User: What is the target, and where on it does the binder sit?

Advisor: It is a RAP domain-containing protein from the alga Emiliania huxleyi, possibly just one domain of it. The site is mostly helical, with a strand and loops at its edges.

User: Here are the sequences, beginning with the target: MHDTQVRVSALQRSVAAALAAVRFGFEEEYVEPRTGYSLDLALPSSRIAIEVDGPTHFLLPDGRGVRKPNGHTLIKRRLLAAAGWRVISVPFFEWDGLHSAGERQAYLEWVVASQ

And the starting design, an 83-residue minibinder: GPSSSMSRRFRRLPRYIMRLIAEVEELVERAERRDSGEDSEDARSLARLLAIFARRFRRNPGRMTPSHLEAFARLLERFKKRQ

Co-folded model of the target and the binder:
Amino acid sequence: MHDTQVRVSALQRSVAAALAAVRFGFEEEYVEPRTGYSLDLALPSSRIAIEVDGPTHFLLPDGRGVRKPNGHTLIKRRLLAAAGWRVISVPFFEWDGLHSAGERQAYLEWVVASQ
Amino acid sequence: GPSSSMSRRFRRLPRYIMRLIAEVEELVERAERRDSGEDSEDARSLARLLAIFARRFRRNPGRMTPSHLEAFARLLERFKKRQ
Repeated sequence: MHDTQVRVSALQRSVAAALAAVRFGFEEEYVEPRTGYSLDLALPSSRIAIEVDGPTHFLLPDGRGVRKPNGHTLIKRRLLAAAGWRVISVPFFEWDGLHSAGERQAYLEWVVASQ
Repeated sequence: GPSSSMSRRFRRLPRYIMRLIAEVEELVERAERRDSGEDSEDARSLARLLAIFARRFRRNPGRMTPSHLEAFARLLERFKKRQ
């Protein structure tokens, strides 16, 4: 079995579990109809896309440890934004640093918070 | 003293919040470097969240809302009470 594009990673599964615990209604692997992109986690009624970004979505860290998104990631975010989505990144380097379910739930509530 | 409205380039974050962000980052860095005898994992949890949020404020201030700022301030107050 060789499906590298639709693999639901352990990272994505842990984010989905925390998102479910904070009671946000969401869909996994949502295919956005205008762009054709698969969204890791989507709240379609709010037009929020939550992208669970593993290491391959970032350039190597610079001398200050900063990880910038790669070009493909930036293009995807730009096109989704143009289609009316609010794109929220959950980078592995933030998520892996959270040690408890409570931390992860608070993190998600904060990043999803609206104006 | 400096005005919270003085930051036309930084109209997203008051200056005192930017100072608190730097303070939090320094405090968390110190805590992570030592094998602290802290009695509460809750205090470490608050520090980790504060560090992440402070970094996001610093890098993307225009994407932060009043709700984000209020939530950050509440976490910071809880962390200070654990000191």

How do they meet?

Advisor: The binder's third and fourth helices cover the target's L98, Y107 and W110, which are flanked by its acidic E94 and E103. Every structure and outcome here is computed rather than measured. Swaps always name binder residues, and each mutant is built on and compared with the incumbent, the best design so far.

User: What does G1→S + A54→I + S67→K + H68→Q do?

Advisor: In helix 4, S67 grazes the target's S114, while H68 hydrogen-bonds to its W110 and rests against W110 and A113. G1 and A54 have no lasting contact. The mutant comes out ahead in the prediction and becomes the incumbent. K67 and Q68 both lean on S114, and Q68 keeps a backbone hydrogen bond to W110. The binder's I52 and A71 also reach W110, and its L75 meets the target's A106, though F53 and T65 lose some contact. Helix 4 may sit more snugly, but no single swap can take the credit.

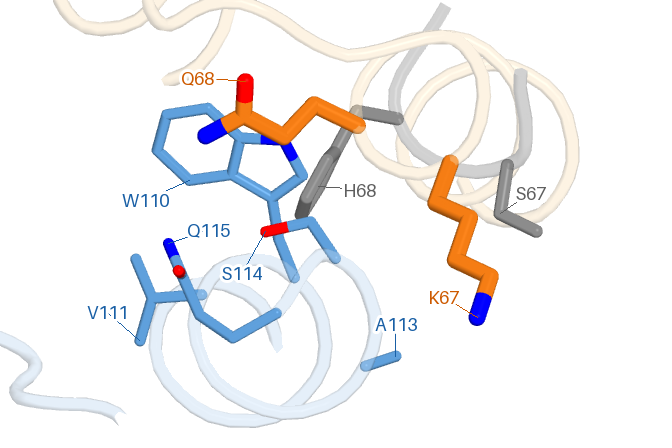
H68→Q and S67→K near the target's W110, A113 and S114, with old side chains gray, new ones orange and target residues blue. Dashes in these pictures mark polar contacts in a single prediction; a bond that most other predictions lack is treated as absent in the text.

User: And A71→L + F72→Y?

Advisor: A71 lies against the target's W110, and F72 just brushes it. This pair falls far behind in the prediction, with no reliable placement on the target. Both swaps add bulk, so crowding around the tryptophan is plausible.

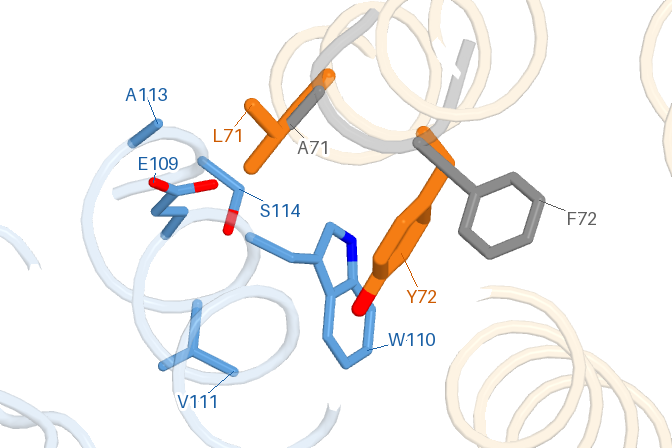
A71→L and F72→Y overlaid on the incumbent's pose, beside the target's W110, A113 and S114.

User: What about R48→I + I52→F, in helix 3?

Advisor: R48 forms a salt bridge with the target's E103 and a hydrogen bond with its H99. I52 nestles against the target's E94, Y107 and W110. The prediction puts the mutant far behind and cannot dock it convincingly. Isoleucine cannot replace the charge pair, and phenylalanine may be too large for its slot.

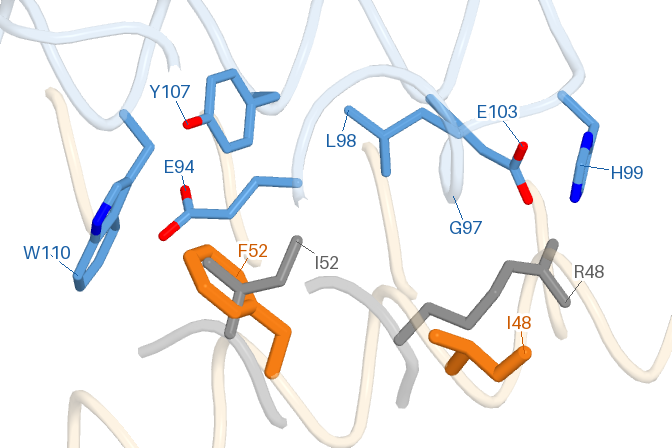
R48→I and I52→F with the target's E94, H99, E103 and Y107.

User: How does R56→K + R59→Y + Q68→L + F72→Q fare?

Advisor: R56 pairs with the target's E94 and hydrogen-bonds to its Y107 and S89 backbone. R59 skims the target's V66, while Q68 and F72 meet its W110. The mutant comes out far behind, its position uncertain. Lysine keeps the charge but probably cannot reproduce arginine's spread of hydrogen bonds, though any of these swaps could be responsible.

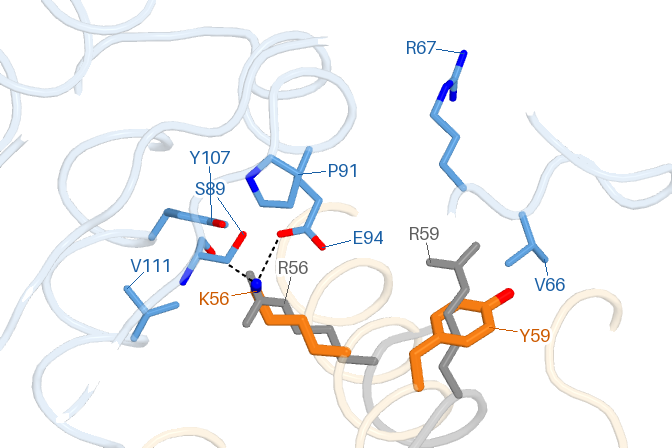
R56→K and R59→Y among the target's V66, S89, E94 and Y107.

User: What happens with E41→P + F53→H?

Advisor: E41 sits near the target's like-charged E103, and F53 presses against its W110. The result is far behind the incumbent, with no dependable complex predicted. Proline may distort helix 3 and histidine is a more polar neighbor for tryptophan, which could outweigh any relief from repulsion.

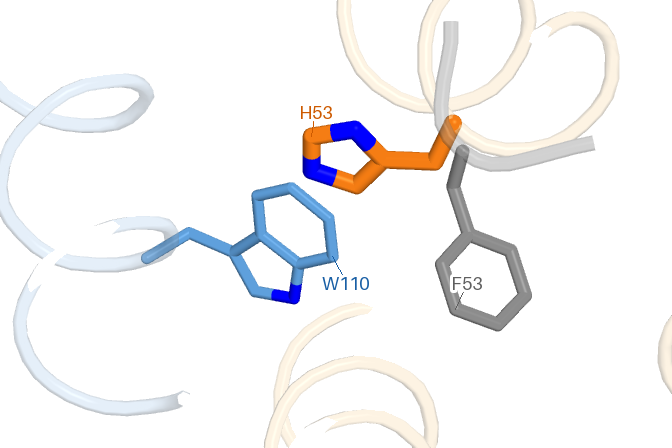
F53→H next to the target's W110.

User: And M64→V + R74→E?

Advisor: In the incumbent, neither M64, in a loop, nor R74, in helix 4, touches the target consistently. This mutant comes out ahead in the prediction, so both swaps carry forward. The new side chains also stay clear, and the binder's A71 loses touch with the target's W110. The contacts do not explain the gain.

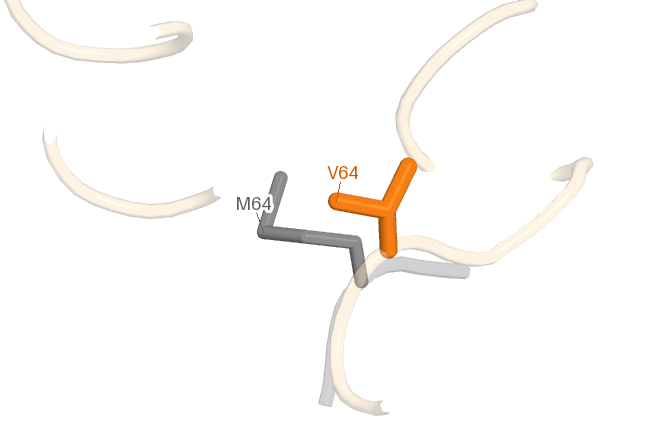
M64→V, with no target residue close enough to draw.

User: What does L49→D + F72→Y do?

Advisor: L49, in helix 3, rests on the target's Y107, and F72 now sits against its W110. The pair lands far behind, without a trustworthy pose. Aspartate would bury a charge near the target's acidic E103, a likely cost, although F72→Y also appears in an earlier losing mutant.

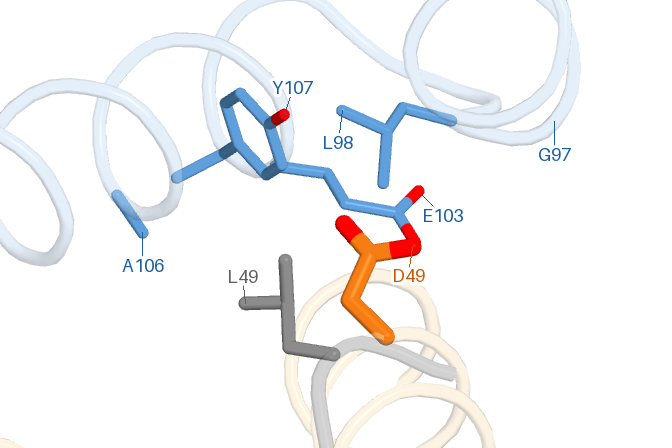
L49→D overlaid on the incumbent's pose, near the target's L98, E103 and Y107.

User: How about L49→G + R59→Y?

Advisor: L49 covers the target's Y107, while R59 lightly touches its V66 and F93. Far behind is the predicted outcome, and the binder finds no clear seat. Glycine removes the nonpolar contact and tends to loosen helices, but the tyrosine may contribute too.

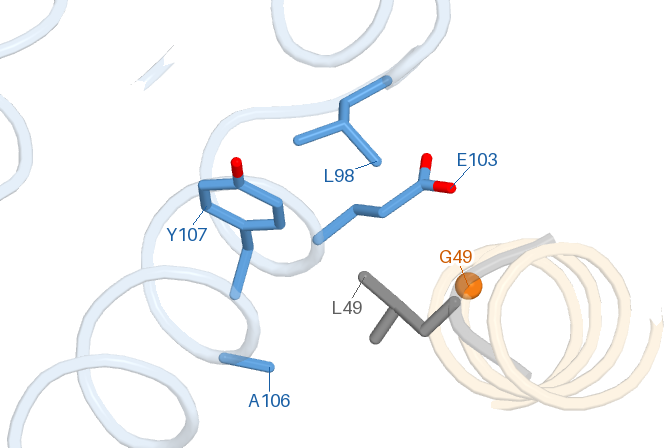
L49→G overlaid on the incumbent's pose, facing the target's L98, A106 and Y107.

User: And E41→A + F72→Q?

Advisor: E41 has no persistent partner, and F72 leans on the target's W110. The mutant comes out far behind. A41 makes no contact either, and Q72 still reaches W110. Merely touching the tryptophan seems insufficient, perhaps because a polar amide covers it less well than a phenyl ring.

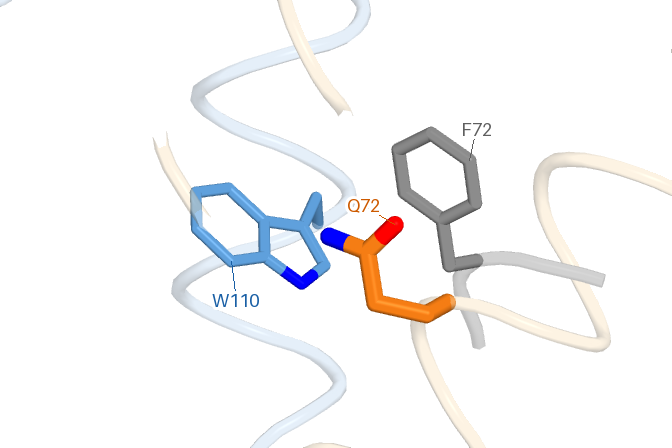
F72→Q beside the target's W110.

User: What about S5→E + L49→V?

Advisor: S5, in helix 1, is off the interface, and L49 lies against the target's Y107. The prediction puts this mutant far ahead, making it the incumbent. V49 touches the target's A106, Y107 and W110, while E5 touches nothing. The binder's S45 gains hydrogen bonds to the backbone of the target's G102 and E103, and its E41 bonds to the target's S100, though R48 slips off the target's H99. A shorter, still nonpolar side chain may let helix 3 settle closer, but valine's effect is not isolated from that of E5.

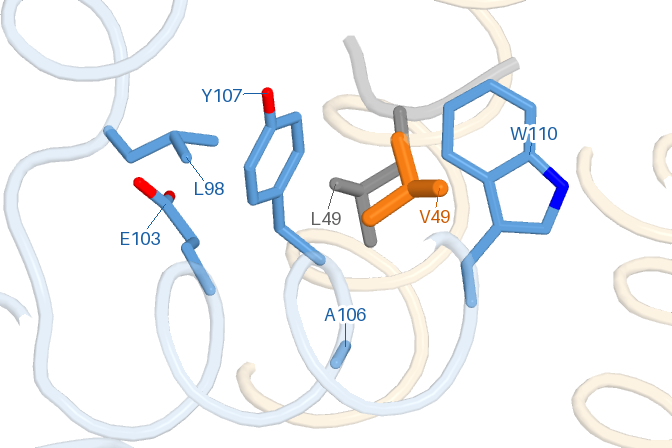
L49→V amid the target's A106, Y107 and W110.

User: How does F53→M + F72→V compare?

Advisor: Both phenylalanines press on the target's W110. Replacing them leaves the mutant far behind in the prediction, with its docking unresolved. The replacements are still nonpolar, so ring shape and size probably matter as well.

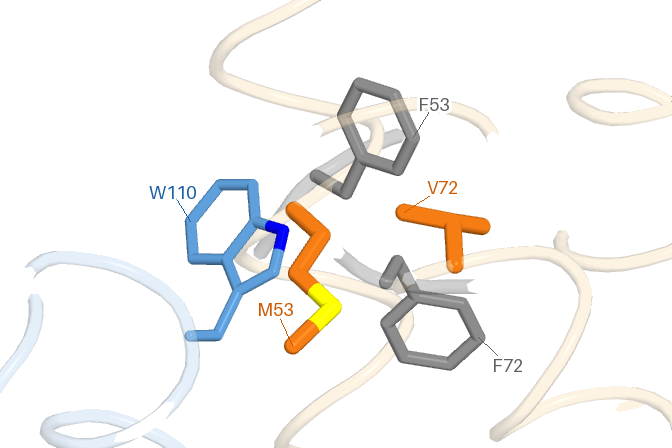
F53→M and F72→V around the target's W110.

User: And S45→T + R78→E?

Advisor: S45 hydrogen-bonds to the backbone of the target's G102 and E103, and R78, in helix 4, forms a salt bridge with its E109. This one comes out far behind. T45 touches E103 without those bonds, E78 has no partner, and the binder's E41 lets go of the target's S100. Threonine's methyl may obstruct a close approach, while the reversed charge probably repels E109.

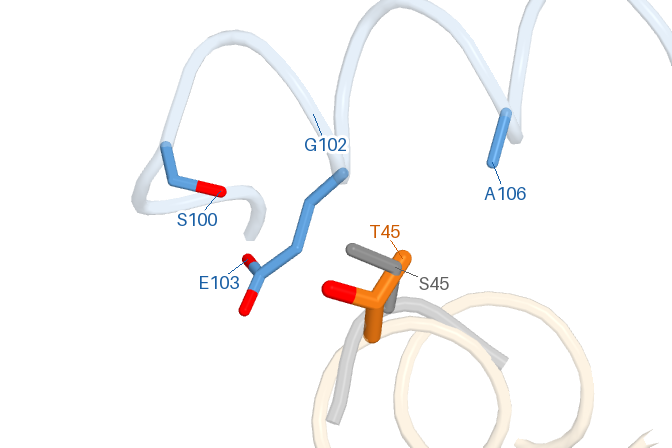
S45→T by the target's S100, G102 and E103.

User: What does R48→P + F53→Y + R56→Y + F72→V do?

Advisor: R48 and R56 pair with the target's E103 and E94 respectively, and both phenylalanines meet its W110. The mutant trails far behind, with no credible predicted arrangement. Losing both charge pairs, altering the tryptophan's cover and putting proline in a helix are all plausible causes.

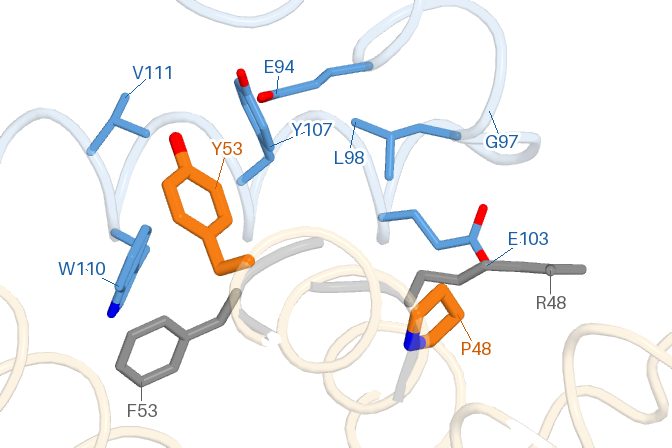
R48→P and F53→Y near the target's L98, E103 and W110.

User: And I52→F + R78→K?

Advisor: I52 fits among the target's E94, L98 and Y107, and R78 pairs with its E109. The prediction leaves this mutant far behind and unsure of its placement. Since lysine preserves the charge, suspicion falls on an oversized phenylalanine, as with the earlier I52→F, though neither case isolates it.

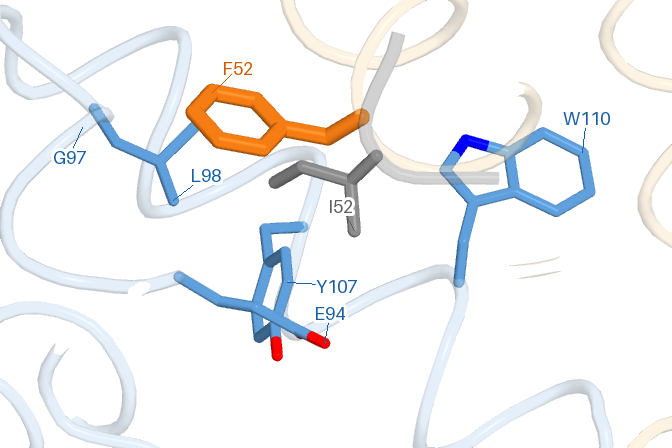
I52→F against the target's E94, L98 and Y107.

User: What about F53→M + R59→M + F72→N + R78→M?

Advisor: F53 and F72 flank the target's W110, R59 rests on its V66, and R78 bridges to its E109. Together the swaps come out far behind. M53 and M59 keep their partners and N72 hydrogen-bonds to W110, but the E109 bridge disappears, as do the target hydrogen bonds of the binder's E41 and S45. The new bond apparently cannot make up for those losses and the missing rings.

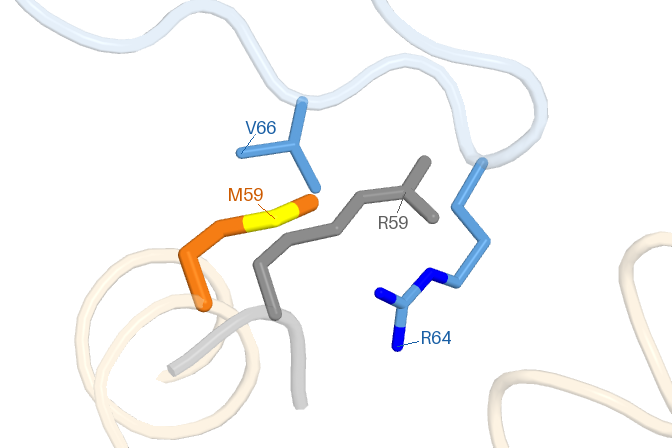
R59→M beside the target's R64 and V66.

User: How does F10→W + R56→H fare?

Advisor: F10, in helix 1, does not engage the target, whereas R56 pairs with its E94 and lies along its W110. The mutant finishes far behind, lacking a convincing pose. Histidine is shorter and mostly neutral, so it probably loses the salt bridge; the larger W10 might also disturb the binder's fold.

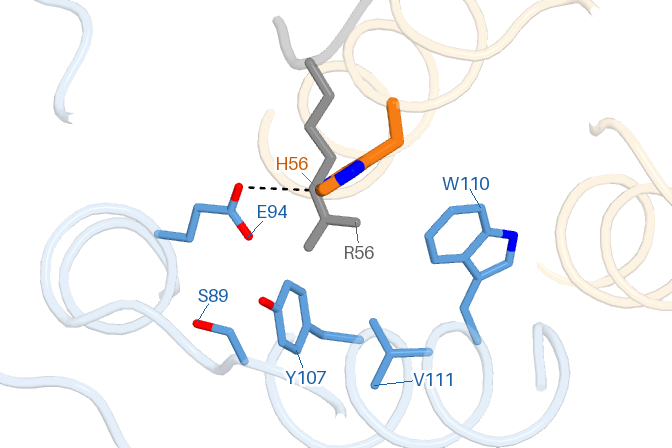
R56→H with the target's E94, Y107 and W110.

User: And F10→G + R44→K + F53→M + A71→V?

Advisor: F10 is off the interface, R44 forms a salt bridge with the target's E103, F53 meets its W110, and A71 tucks against its A113 and S114. In the prediction this set is far behind. K44 only grazes E103, M53 stays on W110, and V71 moves onto W110 as the binder's F72 loses it. Valine may displace that ring, and glycine could weaken the fold.

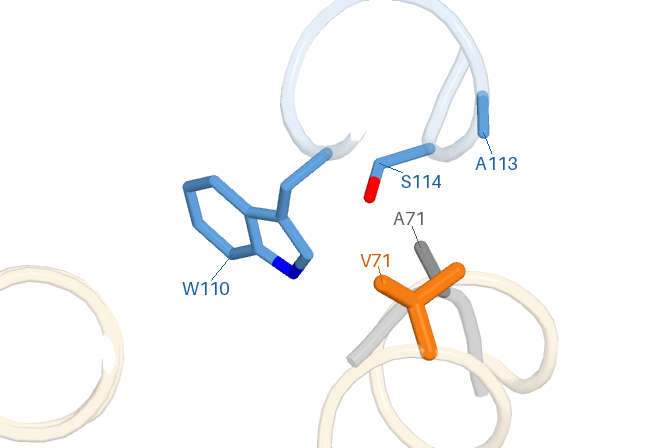
A71→V near the target's W110, A113 and S114.

User: What happens with R48→F + F53→L + R56→I + K67→R?

Advisor: The arginines pair with the target's E103 and E94, F53 touches its W110, and K67 lies along its S114 and hydrogen-bonds to its Q115 backbone. The mutant comes out far behind, with no well-defined complex. Nonpolar replacements probably leave the target's acids poorly satisfied, and the effect of R67 cannot be separated.

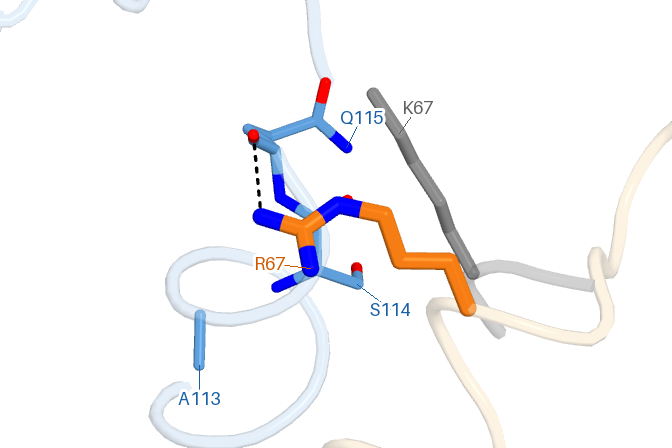
K67→R alongside the target's A113, S114 and Q115.

User: And F10→G + R44→K + I52→L + A71→V?

Advisor: F10 lies away from the target, R44 pairs with its E103, I52 contacts its E94, L98 and Y107, and A71 meets its A113 and S114. The prediction places this mutant far behind and cannot position it reliably. Leucine's different branching may fit poorly, but the other swaps already occur together in a losing mutant.

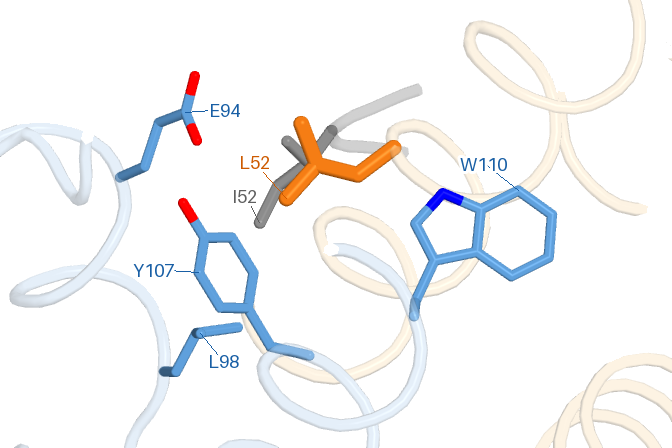
I52→L among the target's E94, L98 and Y107.

User: Which design is best overall?

Advisor: The incumbent carrying G1→S + S5→E + L49→V + A54→I + M64→V + S67→K + H68→Q + R74→E. It comes out far ahead of the start, with a confidently predicted interface.

Its sequence is: SPSSEMSRRFRRLPRYIMRLIAEVEELVERAERRDSGEDSEDARSLARVLAIFIRRFRRNPGRVTPKQLEAFAELLERFKKRQ

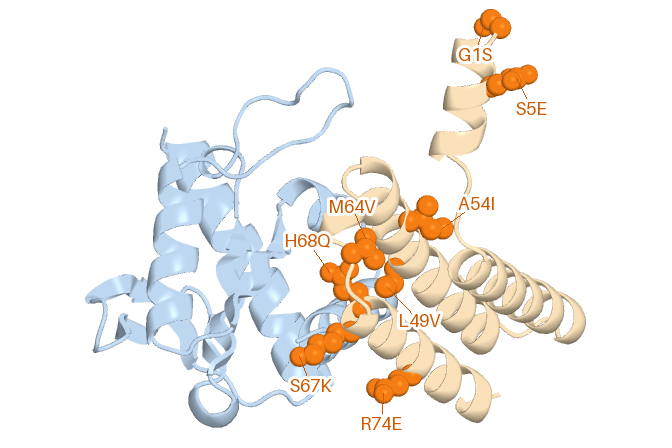
The final complex, with the target pale blue, the binder pale orange and side chains that differ from the start as orange spheres.

User: So what does this target want from a binder?

Advisor: The predictions favor a closely fitted nonpolar center: binder V49 and I52 against the target's Y107 and its neighbors, and binder F53 and F72 around its W110. At the rim they favor arginines, with binder R44 and R48 facing the target's E103, R56 its E94 and R78 its E109. Small residues suit the close approaches, S45 at the target's G102 backbone and A71 at its A113, while binder K67 and Q68 cover the target's S114.

They disfavor charge or glycine at binder position 49, extra bulk at 45, 52 or 71, replacing either central phenylalanine, giving up the rim arginines, and proline in helix 3. Every mutant combines swaps, so these single-position preferences remain inferences.